# An antibody Fv against a FeoA-like domain

The target was the ferrous iron transporter FeoA-like domain-containing protein from Candidatus Pacearchaeota.

Target sequence: MKKSIKDLIEGEKAIISSCEDRKLLENGFVEGTPIEVYKKIYGITCVYIRGAIVAARDKEYEKVNI

Starting Fv, numbered sequentially along each chain: VH: EVQLQQSGAELVRPGALVKLSCKASGFSFTNYLIHWVKQRPEQGLEWIGWILPGDGIIIYDPRFRGKASITADTSSNTAYLQLSSLTSEDAAVYYCATFETEGDEYSDYWGQGTTLTVSA VL: DIQMTQSPSSLFASLGGKVTITCKASQDIDNYLAWFQHKPGKGPRLLIHYASNLEPGIPSRFSGSGSGRDYSFSISNLEPEDIATYYCLQQYGQDTFGGGTKLEIK

Structure prediction before any mutation:
Amino acid sequence: MKKSIKDLIEGEKAIISSCEDRKLLENGFVEGTPIEVYKKIYGITCVYIRGAIVAARDKEYEKVNI
Amino acid sequence: EVQLQQSGAELVRPGALVKLSCKASGFSFTNYLIHWVKQRPEQGLEWIGWILPGDGIIIYDPRFRGKASITADTSSNTAYLQLSSLTSEDAAVYYCATFETEGDEYSDYWGQGTTLTVSA
Amino acid sequence: DIQMTQSPSSLFASLGGKVTITCKASQDIDNYLAWFQHKPGKGPRLLIHYASNLEPGIPSRFSGSGSGRDYSFSISNLEPEDIATYYCLQQYGQDTFGGGTKLEIK
């Protein structure tokens, strides 16, 4: 079953399985990429990805599967 | 008790650079998103981006990438908006604000605005 | 990218009357929509968040409703202080303001 980044807690890690969001793809949310949740605040989840922190609203992650 | 106090009006020439400031008091500066919003009379409000000052996380609207640079100084509780390569399109009132519209809990606080005039 | 279409762009109304302003999103935004009032020379002011939640201190003559892509904002019993420009803001994704509605009272 699909799992969303919004369901992860701070410090939790995952591997991107797919992404249909163009903005997140441009930020490196591609298949096989490891992520770690850095911070969750105001319905936003910030993740470590490819050596940087990327932030998006939890609903934006609906197009990203882990 | 929450206040966002913005720097004074600016008159600058085309091609110049300006840095606007927004000093916060009365809340935990490091834990709130500080938004920047551009207002032109005929174009309405445009969201520029936000910063989470404690972590230095910044998000921009793509239309402002390369134009705007948002920073913050947690020691002075001050957020900054830098605008580069100024043109007449950048003449506007700029606001800093906090607003959280998630769920049932919300409050907003806005600075008084900073007027930027760009003229030769 | 979520587009917000706000209508009308301007309104004329009478004191004591009622006006309704609409915002339509390009996709379902699950009630993550706020309404702001903006008067020249001042910062905007939040009136309503989460589509229908009236902010503390805002008179009950202001209201919001809607769901999915379609949202409405109404002011009843219009007063001179209501002369302003009104904006919706979606925060389902990257924040986006509607184009605004300038309210004038005859």

All structures here were predicted, and every outcome was computed from them rather than measured.

## The heavy-chain loops and target Y42

The first candidate changed VH I to L at position 57, VH E to H at 102 and VL Y to F at 32. It underperformed the starting baseline badly in silico. VH I57 had rested against target Y38, C46 and I53, VH E102 against target Y42, and VL Y32 against target K59. No reliable complex emerged, so new contacts could not be read.

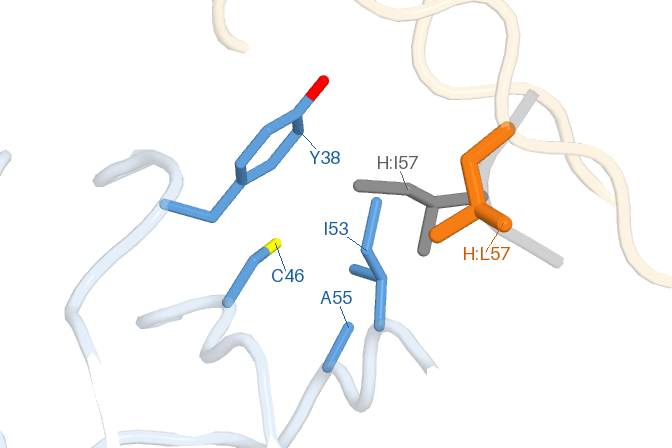
VH I to L at position 57 near target Y38, C46, I53 and A55, with the old side chain gray, the new one orange and target residues blue. The close-ups each come from a single predicted structure, whose polar contacts are dashed; the discussion ignores those that don't recur across predictions.

Next came VH D to Q at position 55, VH E to W at 100 and VL Q to E at 91, which also underperformed by a wide margin. VH D55 had hydrogen-bonded to target Y38 and formed a salt bridge with target K39, which neutral glutamine cannot do. VH E100 had lain against target Y42, and VL Q91 against target R57. Lost charge or added bulk may have mattered, but the docking was too uncertain to tell.

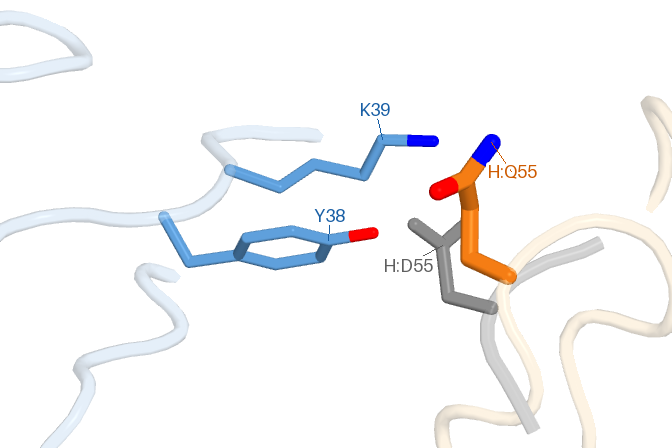
VH D to Q at position 55, beside target Y38 and K39.

Three VH mutations, E to D at position 100, T to G at 101 and E to Q at 102, together outperformed the baseline in silico. The pose shifted. Where VH E100 had leaned on target Y42, the shorter aspartate paired with target R57. VH Q102 kept the Y42 contact, and position 101 still had no steady partner. VL I2 and Q27 reached target K59, while VH I57 traded target Y38 and C46 for A55. Glycine's flexibility may have helped the loop resettle, though no mutation was tested alone. All three entered the baseline.

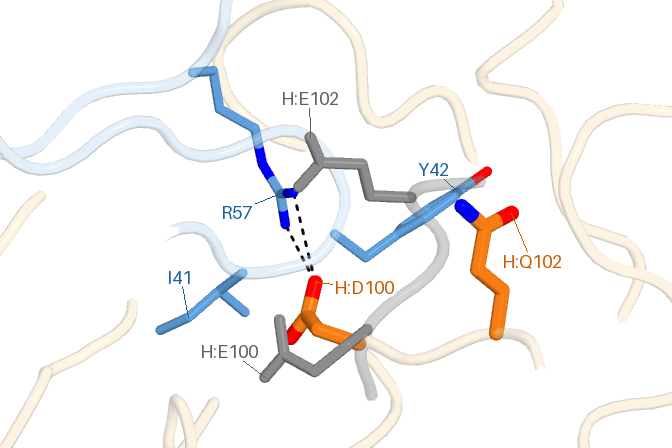
VH E to D at position 100 and E to Q at 102, with target I41, Y42 and R57.

Another candidate changed VH N to D at position 31, D to E at 100, G to S at 101 and Q to E at 102. In silico it underperformed heavily. The pose moved again: VH E100 returned to target Y42 in place of the bridge to target R57, and VL I2 and Q27 left target K59. VH 31 still only grazed the target. Restoring both glutamates thus came with a partial return to the starting contacts, suggesting that this loop influenced how the whole Fv sat.

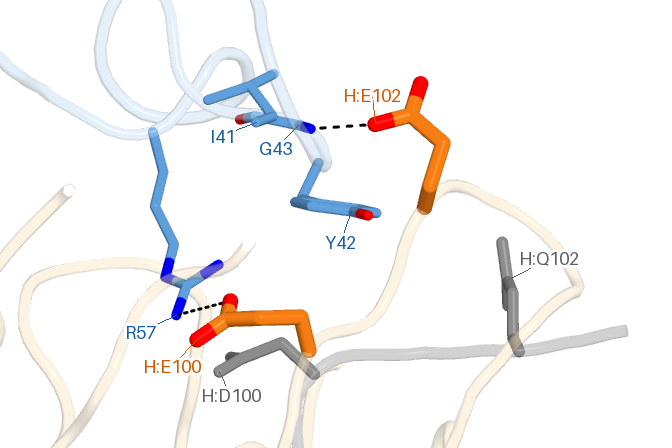
VH D to E at position 100 and Q to E at 102, with target I41, Y42, G43 and R57.

## The rim of the interface and target I44

Combining VH F to I at position 29, VH I to L at 34, VL E to A at 55 and VL Q to I at 94 gave a candidate that underperformed sharply. The first three positions had no steady target contact before or after, and VL 94 only brushed target E60 either way. Elsewhere, target Y42 lost VH Q102 and VL H49 but gained VH Y106, and VL Q91 stopped packing against target R57. Altered loop support was a possible cause, since direct contacts explained little.

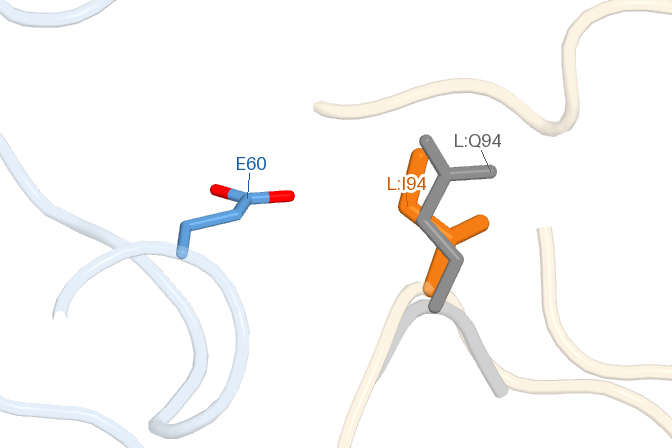
VL Q to I at position 94, beside target E60.

The following candidate carried VH Y to I at position 32, VH W to F at 50, VL D to S at 30 and VL Q to I at 94. It outperformed the baseline in silico. The smaller ring of VH F50 still covered target I44, while VH I32 and VL I94 touched the target only lightly. VH L33 gained packing on target Y42, VH I57 on target C46, and VH D55 on target K39.

Two salt bridges disappeared, VL D30 to target K6 and VH D100 to target R57, as did the packing of VH Q102 and VL Y32 on target Y42. A better nonpolar fit may have outweighed these losses. All four mutations were carried forward.

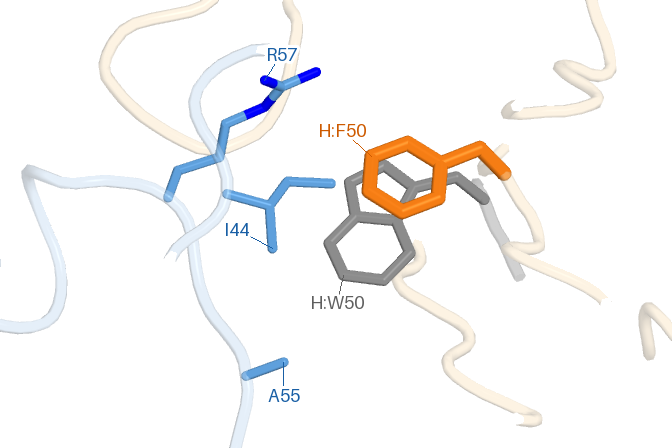
VH W to F at position 50, with target I44, A55 and R57.

## The target's strands

With VH L to Y at position 52, VH G to L at 101 and VL Y to G at 32, the design fell far below the new baseline in silico. VH L52 had made a hydrophobic contact with target I41, VH G101 had skimmed target Y42, and VL Y32 had hydrogen-bonded to target D58. Glycine could not supply that side chain, and the larger residues may have crowded the surface, but no dependable pose showed it.

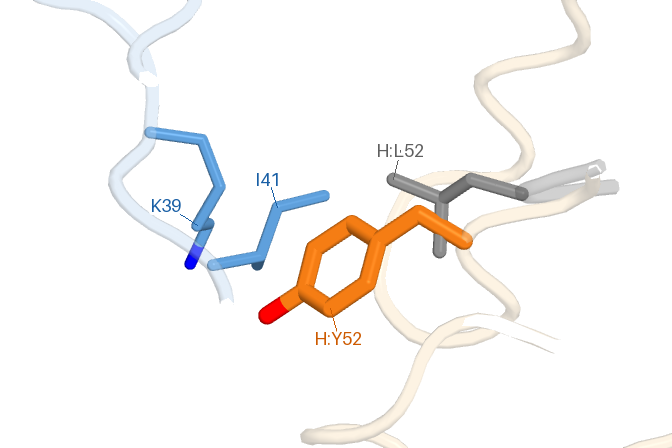
VH L to Y at position 52, near target K39 and I41.

A conservative VH set, I to L at position 32, F to Y at 50 and I to L at 57, underperformed severely. VH I32 had been peripheral, but VH F50 had covered target I44, and VH I57 had met target C46 and A55. An added hydroxyl or different branching might fit this nonpolar patch poorly, although the new arrangement was unresolved.

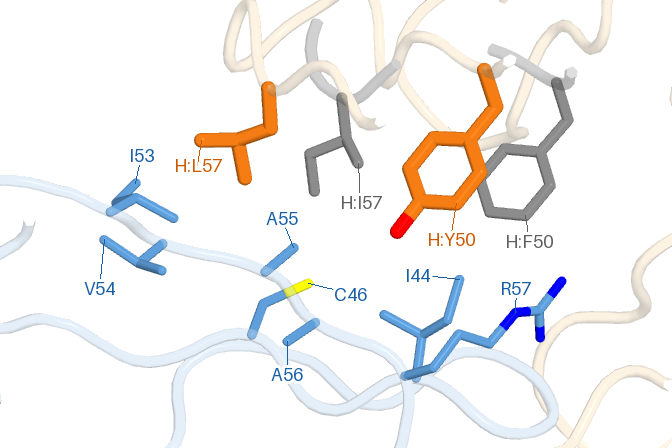
VH I to L at position 57 and F to Y at 50, with target I44, C46, I53, A55 and R57.

VH I to L at position 57 returned alongside VH D to Y at 100, VH Q to F at 102 and VL G to Q at 93. The candidate underperformed greatly, with no trustworthy docking. VH D100 had packed against target Y42, VH Q102 had lacked a steady partner, and VL G93 had sat near target R57 and K59. Every candidate with VH L57 fared poorly, hinting that isoleucine's shape suited target C46 and A55, but other mutations always came along.

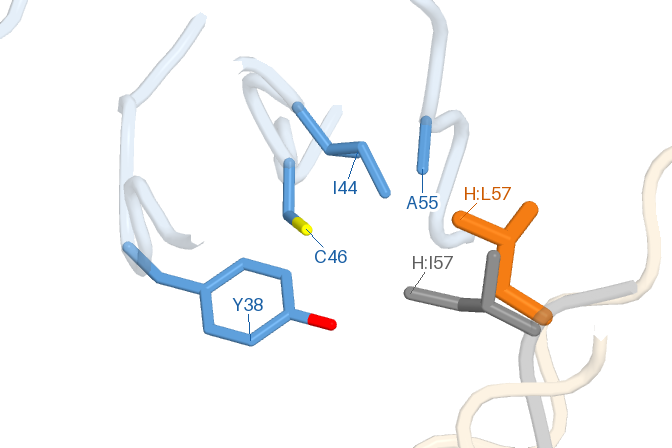
VH I to L at position 57, with target Y38, I44, C46 and A55.

## The light chain at target R57 and D58

Changing VH L to A at position 33, VL Y to W at 32 and VL Q to K at 91 produced a steep drop in silico. Alanine removed most of the side chain that had touched target Y42 and I44. Tryptophan lacked the hydroxyl of VL Y32, the hydrogen-bond partner of target D58, and lysine put a positive charge where VL Q91 had grazed target R57. Without a credible pose, each remained only a possible cause.

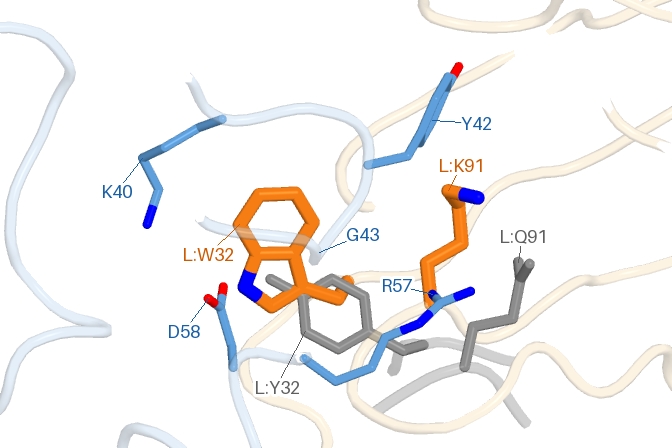
VL Y to W at position 32 and Q to K at 91, with target Y42, R57 and D58.

The next mutations were VH F to W at position 50, VH G to P at 101, VL N to K at 53 and VL Q to L at 91. This candidate underperformed markedly and could not be placed reliably. VL N53 had made no steady contact. Tryptophan at VH 50 had packed on target I44 in earlier designs, so it was not inherently incompatible. Proline may have constrained the loop beside target Y42.

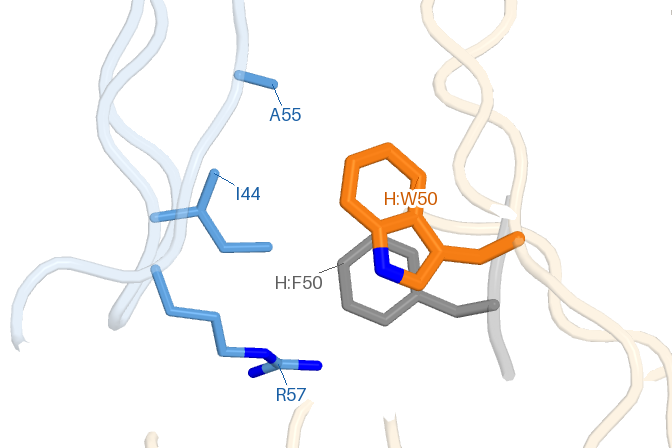
VH F to W at position 50, near target I44, A55 and R57.

Pairing VH F to W at position 50 with VH L to I at 52, VL Y to R at 32 and VL Q to A at 91 also underperformed by a long way. The VH mutations reshaped the contacts with target I44 and I41. Arginine could in principle have paired with target D58, but might equally have been repelled by target R57. The uncertain model could not decide.

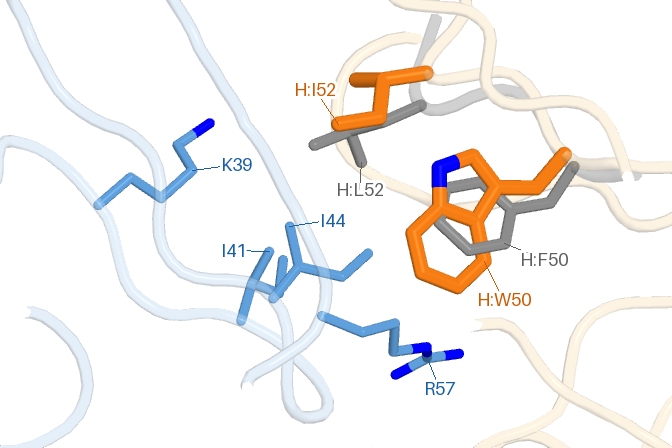
VH L to I at position 52 and F to W at 50, with target K39, I41, I44 and R57.

## Around target K39, Y42 and R57

In VH, N to Y at position 31, L to F at 33 and G to E at 101 led to substantial underperformance in silico. VH N31 had hydrogen-bonded to target K39, and VH L33 had fitted against target Y42 and I44. All three replacements were larger, so crowding was plausible, though no convincing complex formed.

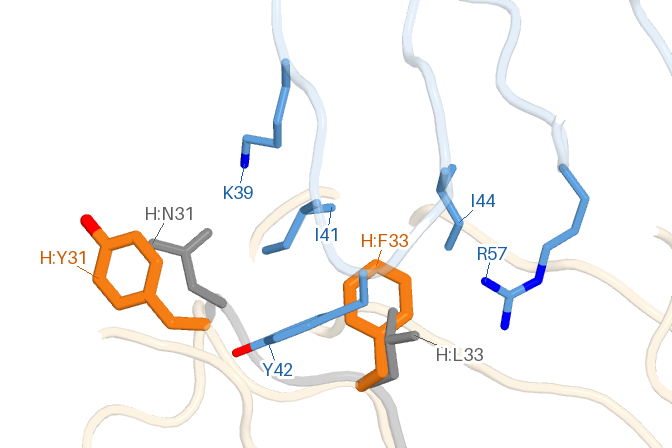
VH L to F at position 33 and N to Y at 31, with target K39, I41, Y42 and I44.

The candidate with VH N to I at position 31, VH L to E at 52 and VL D to E at 95 underperformed drastically. Isoleucine offered no side-chain hydrogen bond to target K39, and VH E52 put a charge where leucine had met target I41. VL E95 kept the charge that had paired with target R57 but lengthened its reach. The resulting contacts were indeterminate.

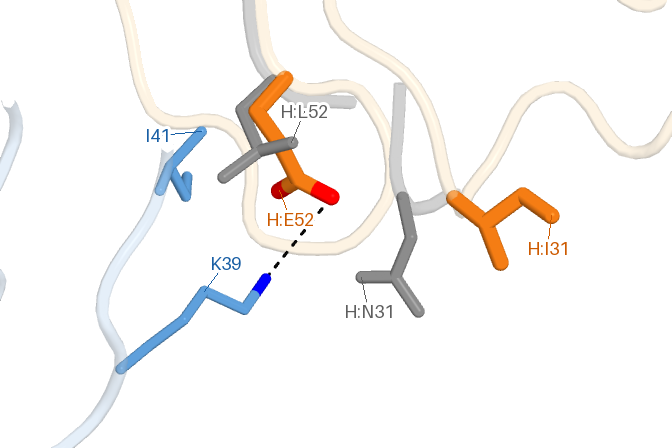
VH L to E at position 52 and N to I at 31, beside target K39 and I41.

After VH D to L at position 100, VL G to D at 93 and VL D to Y at 95, the Fv again trailed the baseline badly in silico. VH D100 had contacted target Y42, and VL D95 had bridged to target R57. The new acid at VL 93 apparently did not compensate, although the pose was too doubtful to show why.

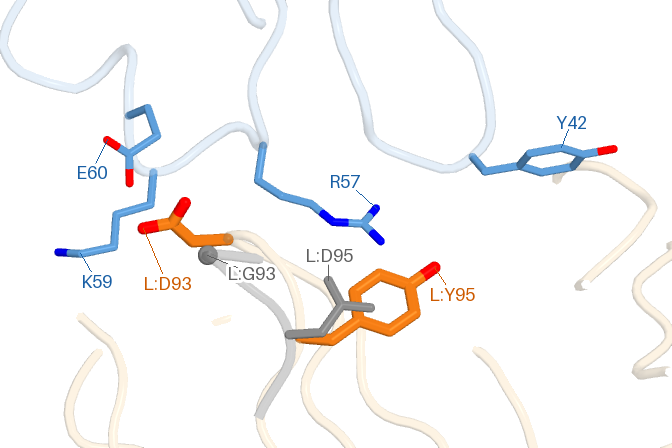
VL G to D at position 93 and D to Y at 95, with target Y42, R57, K59 and E60.

A candidate joining VH F to W at position 50, VH P to H at 53, VH Q to E at 102 and VL Q to L at 91 underperformed strongly, without a settled pose. Only VH F50, on target I44, had made a firm contact. Losing VH P53 might have loosened the loop carrying VH L52 and D55.

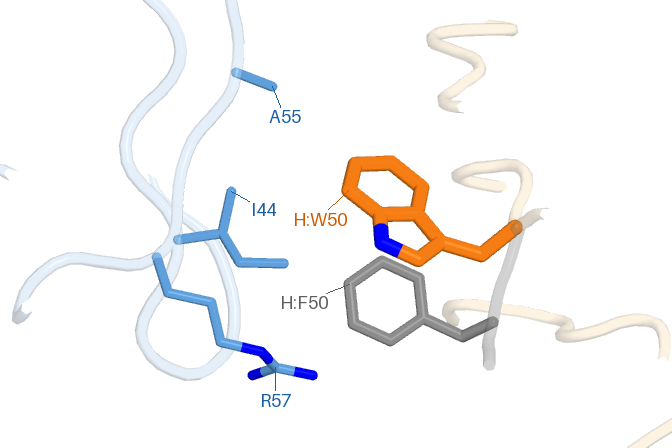
VH F to W at position 50, with target I44, A55 and R57.

Mutating VH F to I at position 29, F to H at 99 and D to S at 100 likewise gave a design that underperformed by far. Neither phenylalanine had steadily touched the target, whereas VH D100 had rested on target Y42. The rings may have supported the loops from within, but no reliable structure confirmed this.

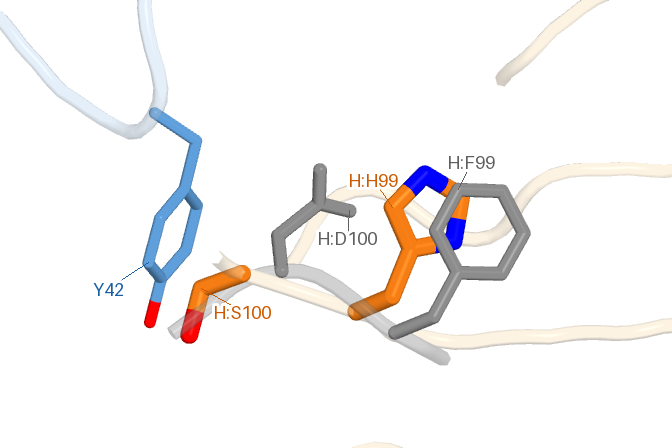
VH D to S at position 100 and F to H at 99, near target Y42.

## What the target wants

The best design was the sixth candidate, which far outperformed the start in silico, with a moderately confident predicted interface. It carried VH I32, F50, D100, G101 and Q102, and VL S30 and I94.

Final sequence: VH: EVQLQQSGAELVRPGALVKLSCKASGFSFTNILIHWVKQRPEQGLEWIGFILPGDGIIIYDPRFRGKASITADTSSNTAYLQLSSLTSEDAAVYYCATFDGQGDEYSDYWGQGTTLTVSA VL: DIQMTQSPSSLFASLGGKVTITCKASQDISNYLAWFQHKPGKGPRLLIHYASNLEPGIPSRFSGSGSGRDYSFSISNLEPEDIATYYCLQQYGIDTFGGGTKLEIK

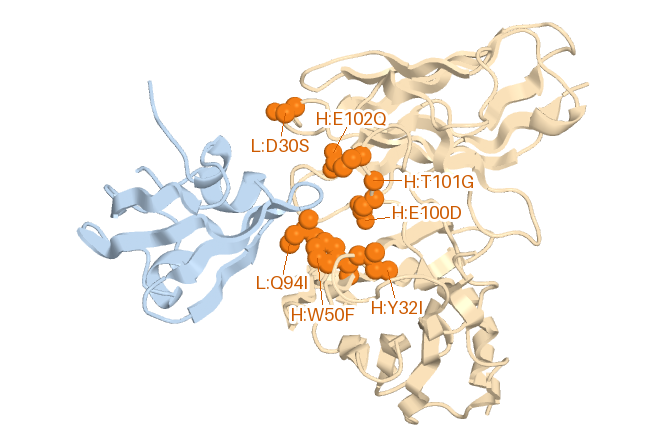
The final complex, with the target pale blue, the Fv pale orange and side chains that differ from the start as orange spheres.

The predictions favored a closely fitted nonpolar center: VH L33 on target Y42 and I44, VH F50 on target I44, VH L52 on target I41, and VH I57 on target C46 and A55. Beside target Y42, they preferred the compact VH D100 and G101, followed by neutral Q102.

Around that center, they favored short polar or acidic partners: VH N31 and D55 for target K39, and VL D95 for target R57. VL Y32 hydrogen-bonded to target D58, and VL Q27 to target K59 and E62. VL Y92, never mutated, hydrogen-bonded to target K6 and E62 and met target D58 and K59 backbone to backbone.

The predictions argued against extra bulk or charge in the center, stripping away these polar partners, and disturbing likely loop supports. Because mutations always came in groups, these preferences were inferences about combinations, and no single substitution was shown to be responsible.